The starting design is a 65-residue minibinder whose two helices lie against the β-strands of a DUF4783 domain-containing protein from Emticicia.

Target sequence: MKYLMSAIVFIFLTSATRPNDDDSKRSREDNELADRIRMSFRGGNPRMLASCLNQHVELVIDSEKIDFQKISAQQAEQIFKSFFQKNPPLAFQYVYQGASNADLRYSVGTYRSRNKDFLVYILVRRADANKYVIDTIQFREG

Starting binder: MSEEEEEEEEEEREERREEVKKEFREFSKEVNKEFYSLSPDSGEYPEVARQAAKMFEEWLKRRFP

The binder's first helix runs across target residues Tyr121, Leu123 and Arg140, and its second across Tyr96, Ser100 and Tyr106. All structures and outcomes here are computed, and nothing has been measured in a laboratory. Each round edits the baseline, the best design so far, and is compared with it; only improvements are carried forward.

The first round makes N32T, in the first helix, which is predicted to bind better and becomes the baseline. Like asparagine, threonine hydrogen-bonds to target Tyr121 and touches Arg140. The pose shifts, however, and binder Ser28 and Glu57 gain hydrogen bonds to target Arg140 and Tyr96, respectively. The shorter side chain may let both helices settle more favorably.

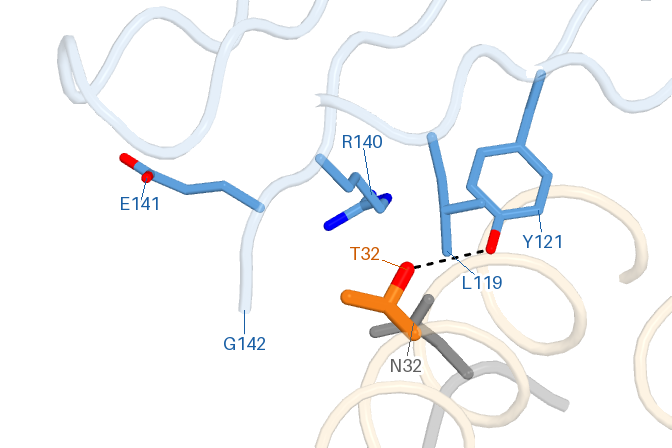
N32T near target Tyr121 and Arg140, with the old binder overlaid on the new pose, the old side chain gray, the new one orange and target residues blue. Dashes in these pictures mark polar contacts in a single prediction; a bond that most other predictions lack is treated as absent in the text.

With E8L and R17F together, the binder is predicted to bind better, and both edits are kept. Position 8 has no steady contact before or after. Binder Arg17 sat beside the like-charged target Arg125, whereas phenylalanine lies against Leu104, Leu123, Arg125 and Asp135, and binder Glu14 gains a salt bridge to Arg125. Replacing repulsion with nonpolar contact is the likely benefit, although R17F is not tested alone.

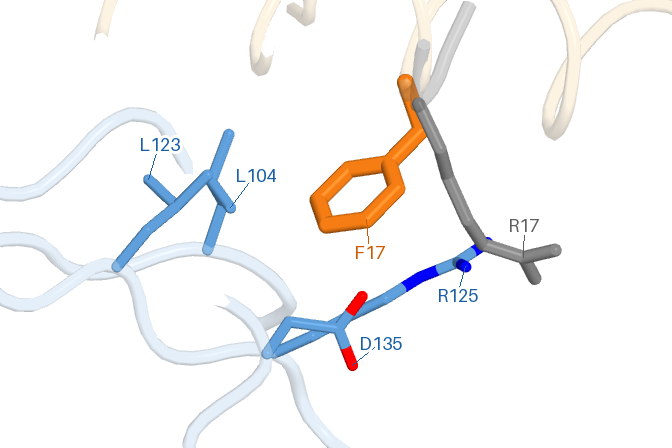
R17F among target Leu104, Leu123, Arg125 and Asp135.

T32S leaves predicted binding about the same, so threonine stays. Serine preserves the hydrogen bonding to target Tyr121 and the contact with Arg140 but no longer touches Glu141. A small hydroxyl-bearing side chain seems sufficient here.

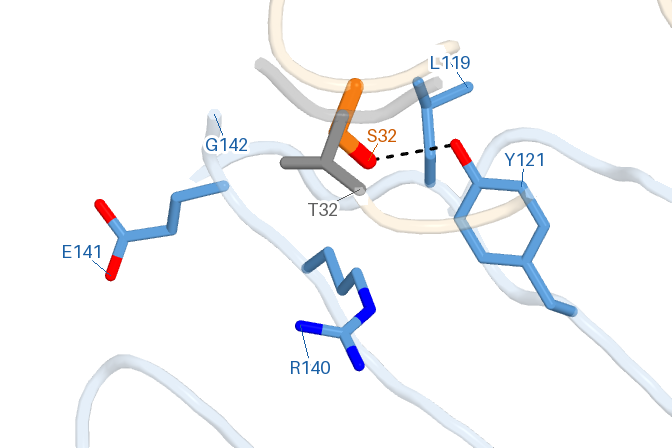
T32S beside target Tyr121, Arg140 and Glu141.

Pairing E14F with R50K makes no appreciable difference to predicted binding. In the second helix, lysine rests on target Tyr96 as arginine did. Phenylalanine at position 14 gives up the salt bridge to target Arg125 and finds no lasting partner, which suggests that this bridge is dispensable.

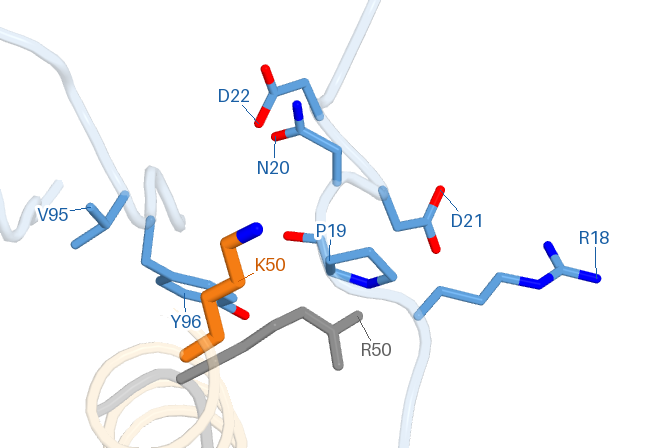
R50K near target Val95 and Tyr96.

A design carrying F24L and E34W is predicted to bind worse. Binder Phe24 nestles among target Tyr106, Tyr121, Ile122, Leu123 and Thr136, of which leucine reaches only Tyr106. Tryptophan at position 34 keeps the contact with target Met5 and adds Ile8. The underfilled site at 24 is the more plausible cause, though the edits are not separated.

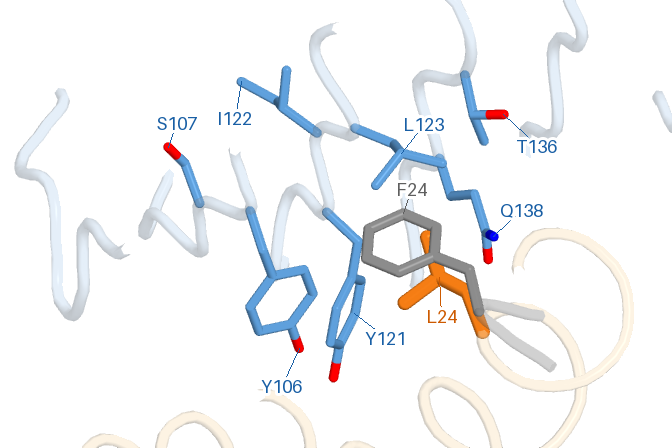
F24L among target Tyr106, Tyr121, Ile122, Leu123 and Thr136.

E47K and E57D, both in the second helix, are predicted to bind about as well as the baseline. Binder Glu47 only grazed target Thr17, and lysine makes no steady contact. Binder Glu57 hydrogen-bonded to target Tyr96, Tyr106 and the Ala99 backbone, while the shorter aspartate merely touches Tyr106. It also escapes the nearby negative charge of target Asp21, which may offset the lost bonds.

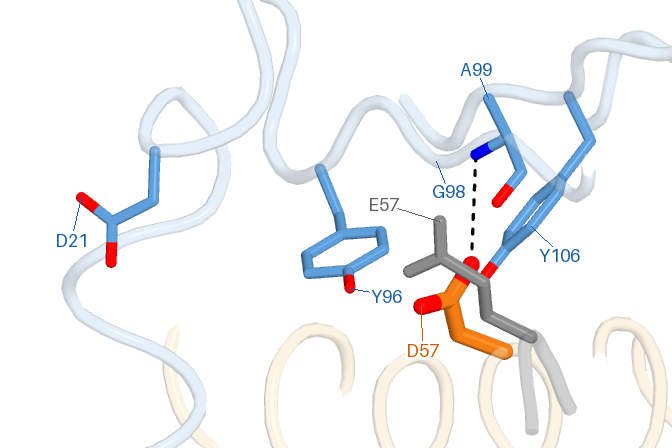
E57D with target Asp21, Tyr96, Ala99 and Tyr106.

The next round combines F24G and L60I, and the result is predicted to bind worse. Glycine vacates the site that the ring filled, just brushing target Tyr106 and Gln138, and it also tends to destabilize helices. Isoleucine at position 60 retains target Leu104 and Tyr106 but loses Ser100. Either edit could contribute, yet removing Phe24 again accompanies a setback.

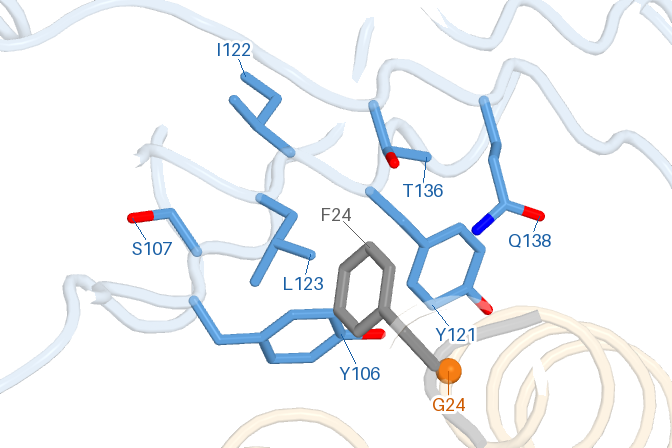
F24G near target Tyr106, Tyr121, Leu123 and Gln138.

After V20N and K61I, the design is predicted to bind worse. Binder Val20 lay against target Leu123, while the polar asparagine scarcely reaches Leu104. Isoleucine at position 61 removes a like-charge encounter with target Lys25 but nearly lets go of Ser100. The pose shifts, and looser packing on either helix could be responsible.

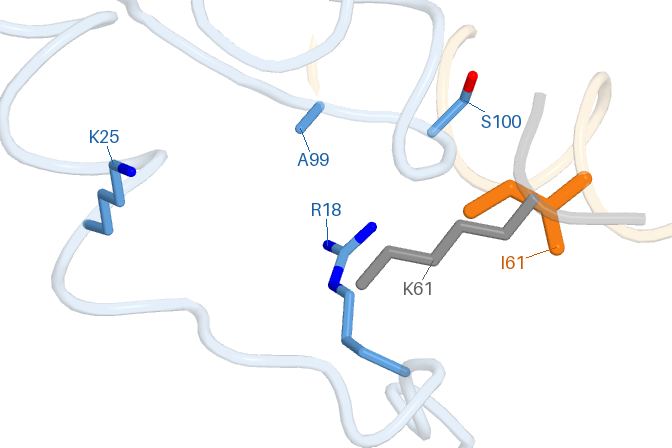
K61I near target Lys25 and Ser100.

E57I on its own is predicted to bind worse. Isoleucine touches target Tyr96 but loses glutamate's hydrogen bonds and its contacts with Gly98, Ala99 and Tyr106. Since the aspartate variant also lost those bonds at no evident cost, they cannot be the whole explanation. A branched, nonpolar side chain may simply suit this partly polar site poorly.

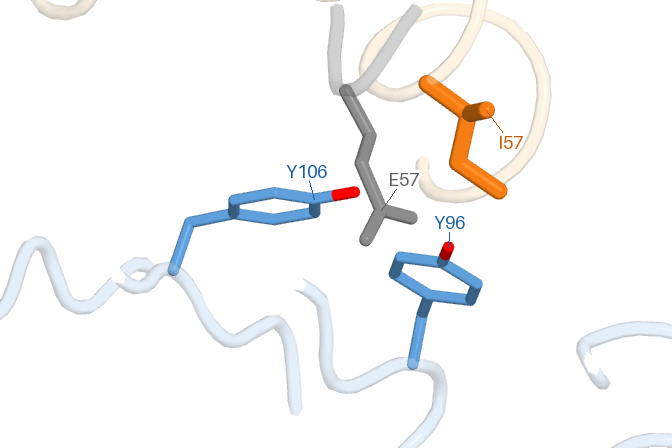
E57I beside target Tyr96 and Tyr106, with the old binder overlaid on the new pose.

The edit S28G, in the first helix, is predicted to bind better and joins the baseline. Serine's hydrogen bonds to target Gln138 and Arg140 disappear, while the backbone bond to Tyr121 survives and the backbone of binder Phe24 gains one to Gln138. Removing the side chain may allow the helix to approach the strands more closely.

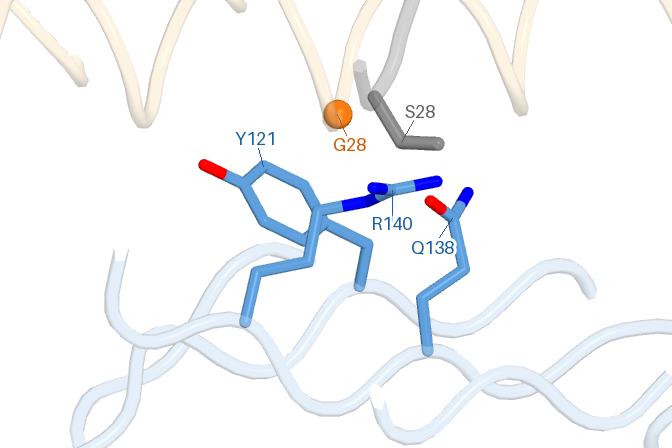
S28G with target Tyr121, Gln138 and Arg140.

Y45H and P46A, near the start of the second helix, give a new baseline that is predicted to bind better. Histidine loses tyrosine's contact with target Thr110, and alanine, like proline, only skims Val95. The contacts do not explain the gain; an effect on the helix itself is possible.

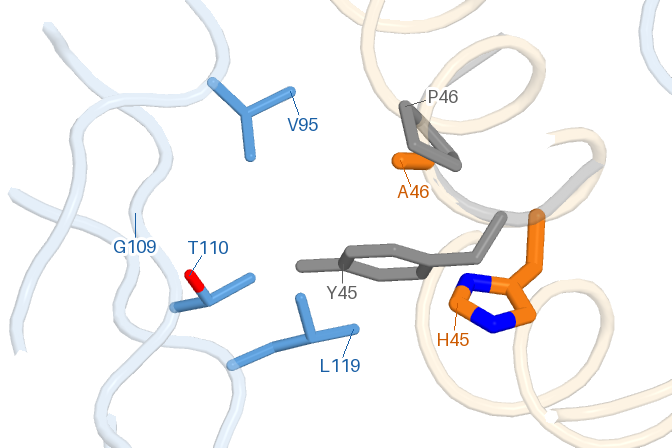
Y45H and P46A near target Val95 and Thr110.

With L60D, the design is predicted to bind far worse. Binder Leu60 covered target Ser100, Leu104 and Tyr106, and aspartate exchanges that packing for a hydrogen bond to Tyr106. Placing a carboxylate against a largely nonpolar patch probably costs more in lost hydration than the bond repays.

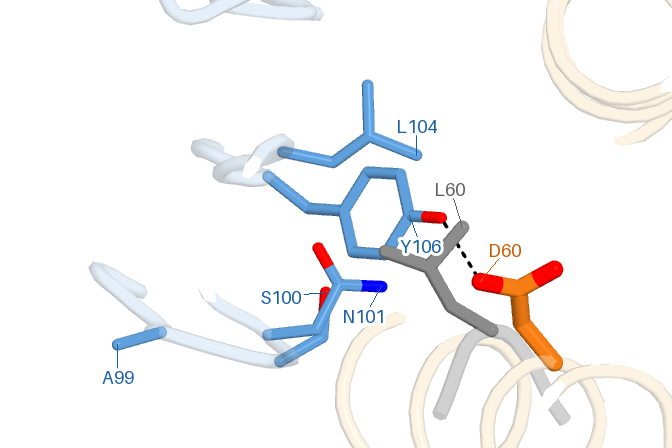
L60D beside target Ser100, Leu104 and Tyr106.

L60D combined with F64A is also predicted to bind far worse. Aspartate now bonds to target Ser100, leaving Leu104 and Tyr106. In the binder's tail, alanine loses Phe64's contact with target Leu104 and its backbone bond to Ser100. Because L60D alone already fares so badly, the share due to F64A is unclear.

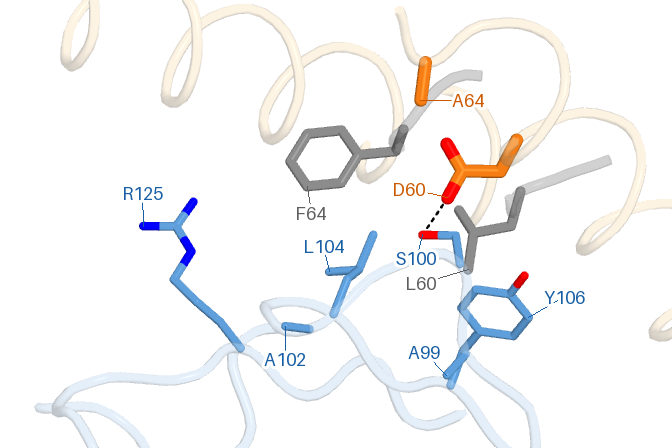
L60D and F64A near target Ser100, Leu104 and Tyr106.

When A53L accompanies F64A, the binder is predicted to bind far worse. Binder Ala53 sat against target Tyr96, with its backbone bonded to Tyr106. Leucine adds contacts with Ser107 and Val108, but that bond is lost and the pose shifts, while alanine at 64 again leaves Leu104. Crowding at 53, lost packing at 64, or both may be at fault.

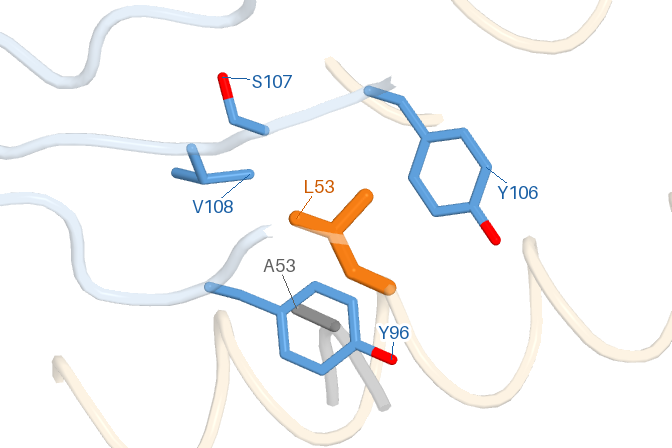
A53L among target Tyr96, Tyr106, Ser107 and Val108.

Predicted binding is essentially unchanged by F35W and P65E. Late in the first helix, tryptophan extends phenylalanine's contact with target Leu119 to Val95 and Thr110, while the terminal residue still only brushes Asn101. The pose shifts and binder Lys54 and Glu57 lose packing against target Tyr96, perhaps cancelling any gain.

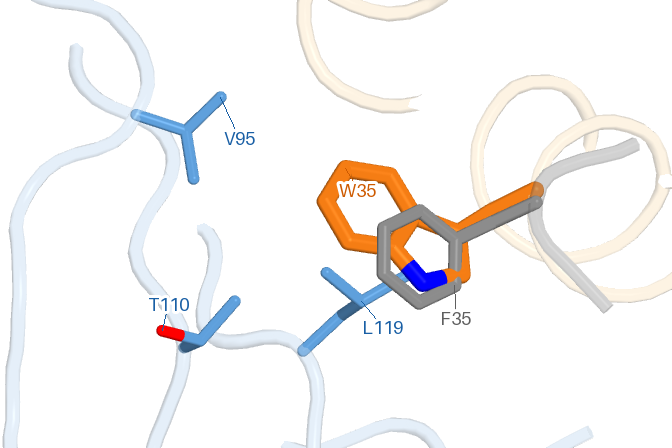
F35W with target Val95, Thr110 and Leu119.

A53L together with F64L is predicted to bind far worse. Leucine at 53 reaches target Val108 but again forfeits the backbone bond to Tyr106, and leucine at 64 hardly meets Leu104. Keeping a sizeable nonpolar residue in the tail thus offers no rescue. Crowding at 53 remains plausible, but both A53L designs also lack Phe64.

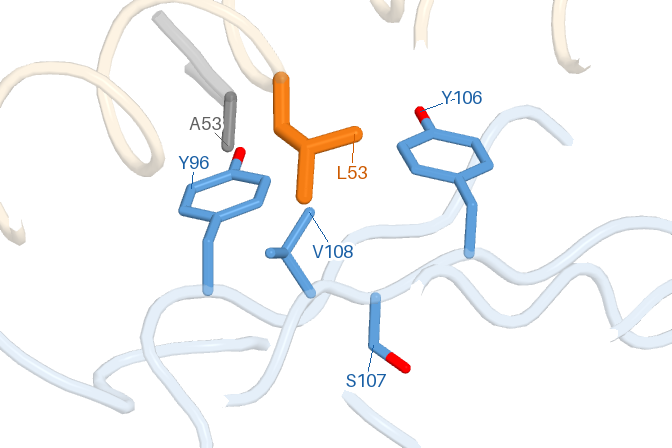
A53L beside target Tyr96, Tyr106 and Val108.

P65N, at the binder's terminus, is predicted to bind worse. Proline's faint contact with target Asn101 vanishes, the pose shifts, and neighboring Phe64 loses its backbone bond to target Ser100. Proline might steady the tail, but its replacement by glutamate alongside F35W was tolerated, so the cause is uncertain.

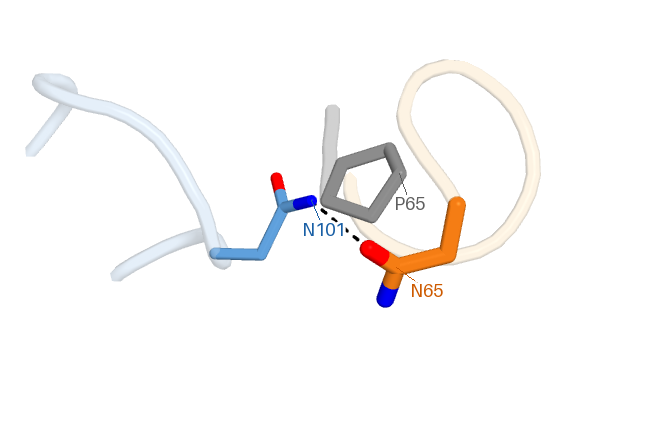
P65N near target Asn101.

The pair E23Q and F27I, in the first helix, is predicted to bind far worse. Binder Glu23 touched target Met1, and Phe27 lay against target Met5, Val108 and Tyr121. Neither replacement holds a steady contact, and the pose shifts. Losing the aromatic ring seems the larger disturbance, though neither edit is isolated.

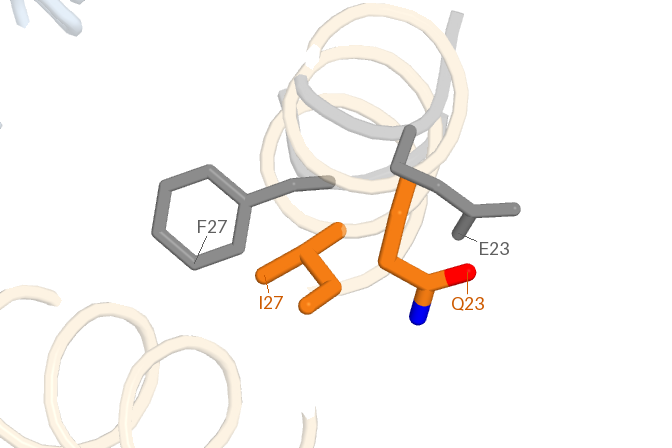
F27I and E23Q, with the old binder overlaid on the new pose and no target residue close enough to draw.

The best design overall carries E8L, R17F, S28G, N32T, Y45H and P46A. It is predicted to bind far better than the start, with a confidently modelled interface.

Final binder: MSEEEEELEEEEREERFEEVKKEFREFGKEVTKEFYSLSPDSGEHAEVARQAAKMFEEWLKRRFP

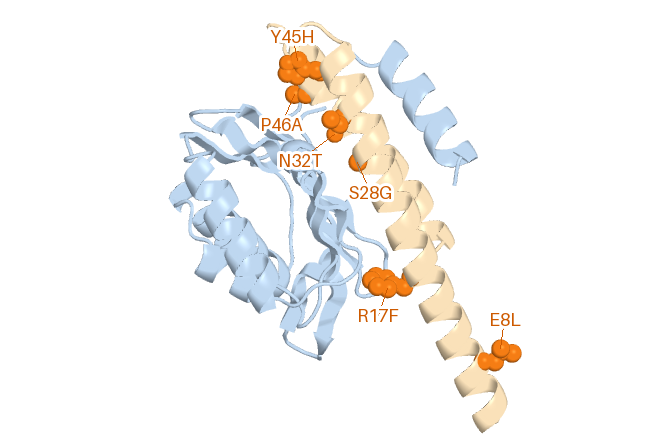
The final complex, with the target pale blue, the binder pale orange and side chains that differ from the start as orange spheres.

The predictions favor a binder that covers the target's strands with nonpolar side chains. Phenylalanines at binder positions 17, 24 and 27 span the surface formed by target Leu104, Tyr106, Val108, Tyr121 and Leu123, supported by Val20, Leu60 and Phe64. Of these, only Leu60 is supported by an edit made alone. Near target Tyr121, small residues are favored: glycine at binder position 28 and threonine or serine at 32. Facing target Tyr96 and Tyr106, the better designs keep alanine at 53 and an acidic residue at 57.

The predictions argue against a carboxylate at 60, isoleucine at 57 and asparagine at 65. Less directly, they discourage shrinking the aromatic rings at 24, 27 and 64, adding bulk at 53, or setting a positive charge against target Arg125.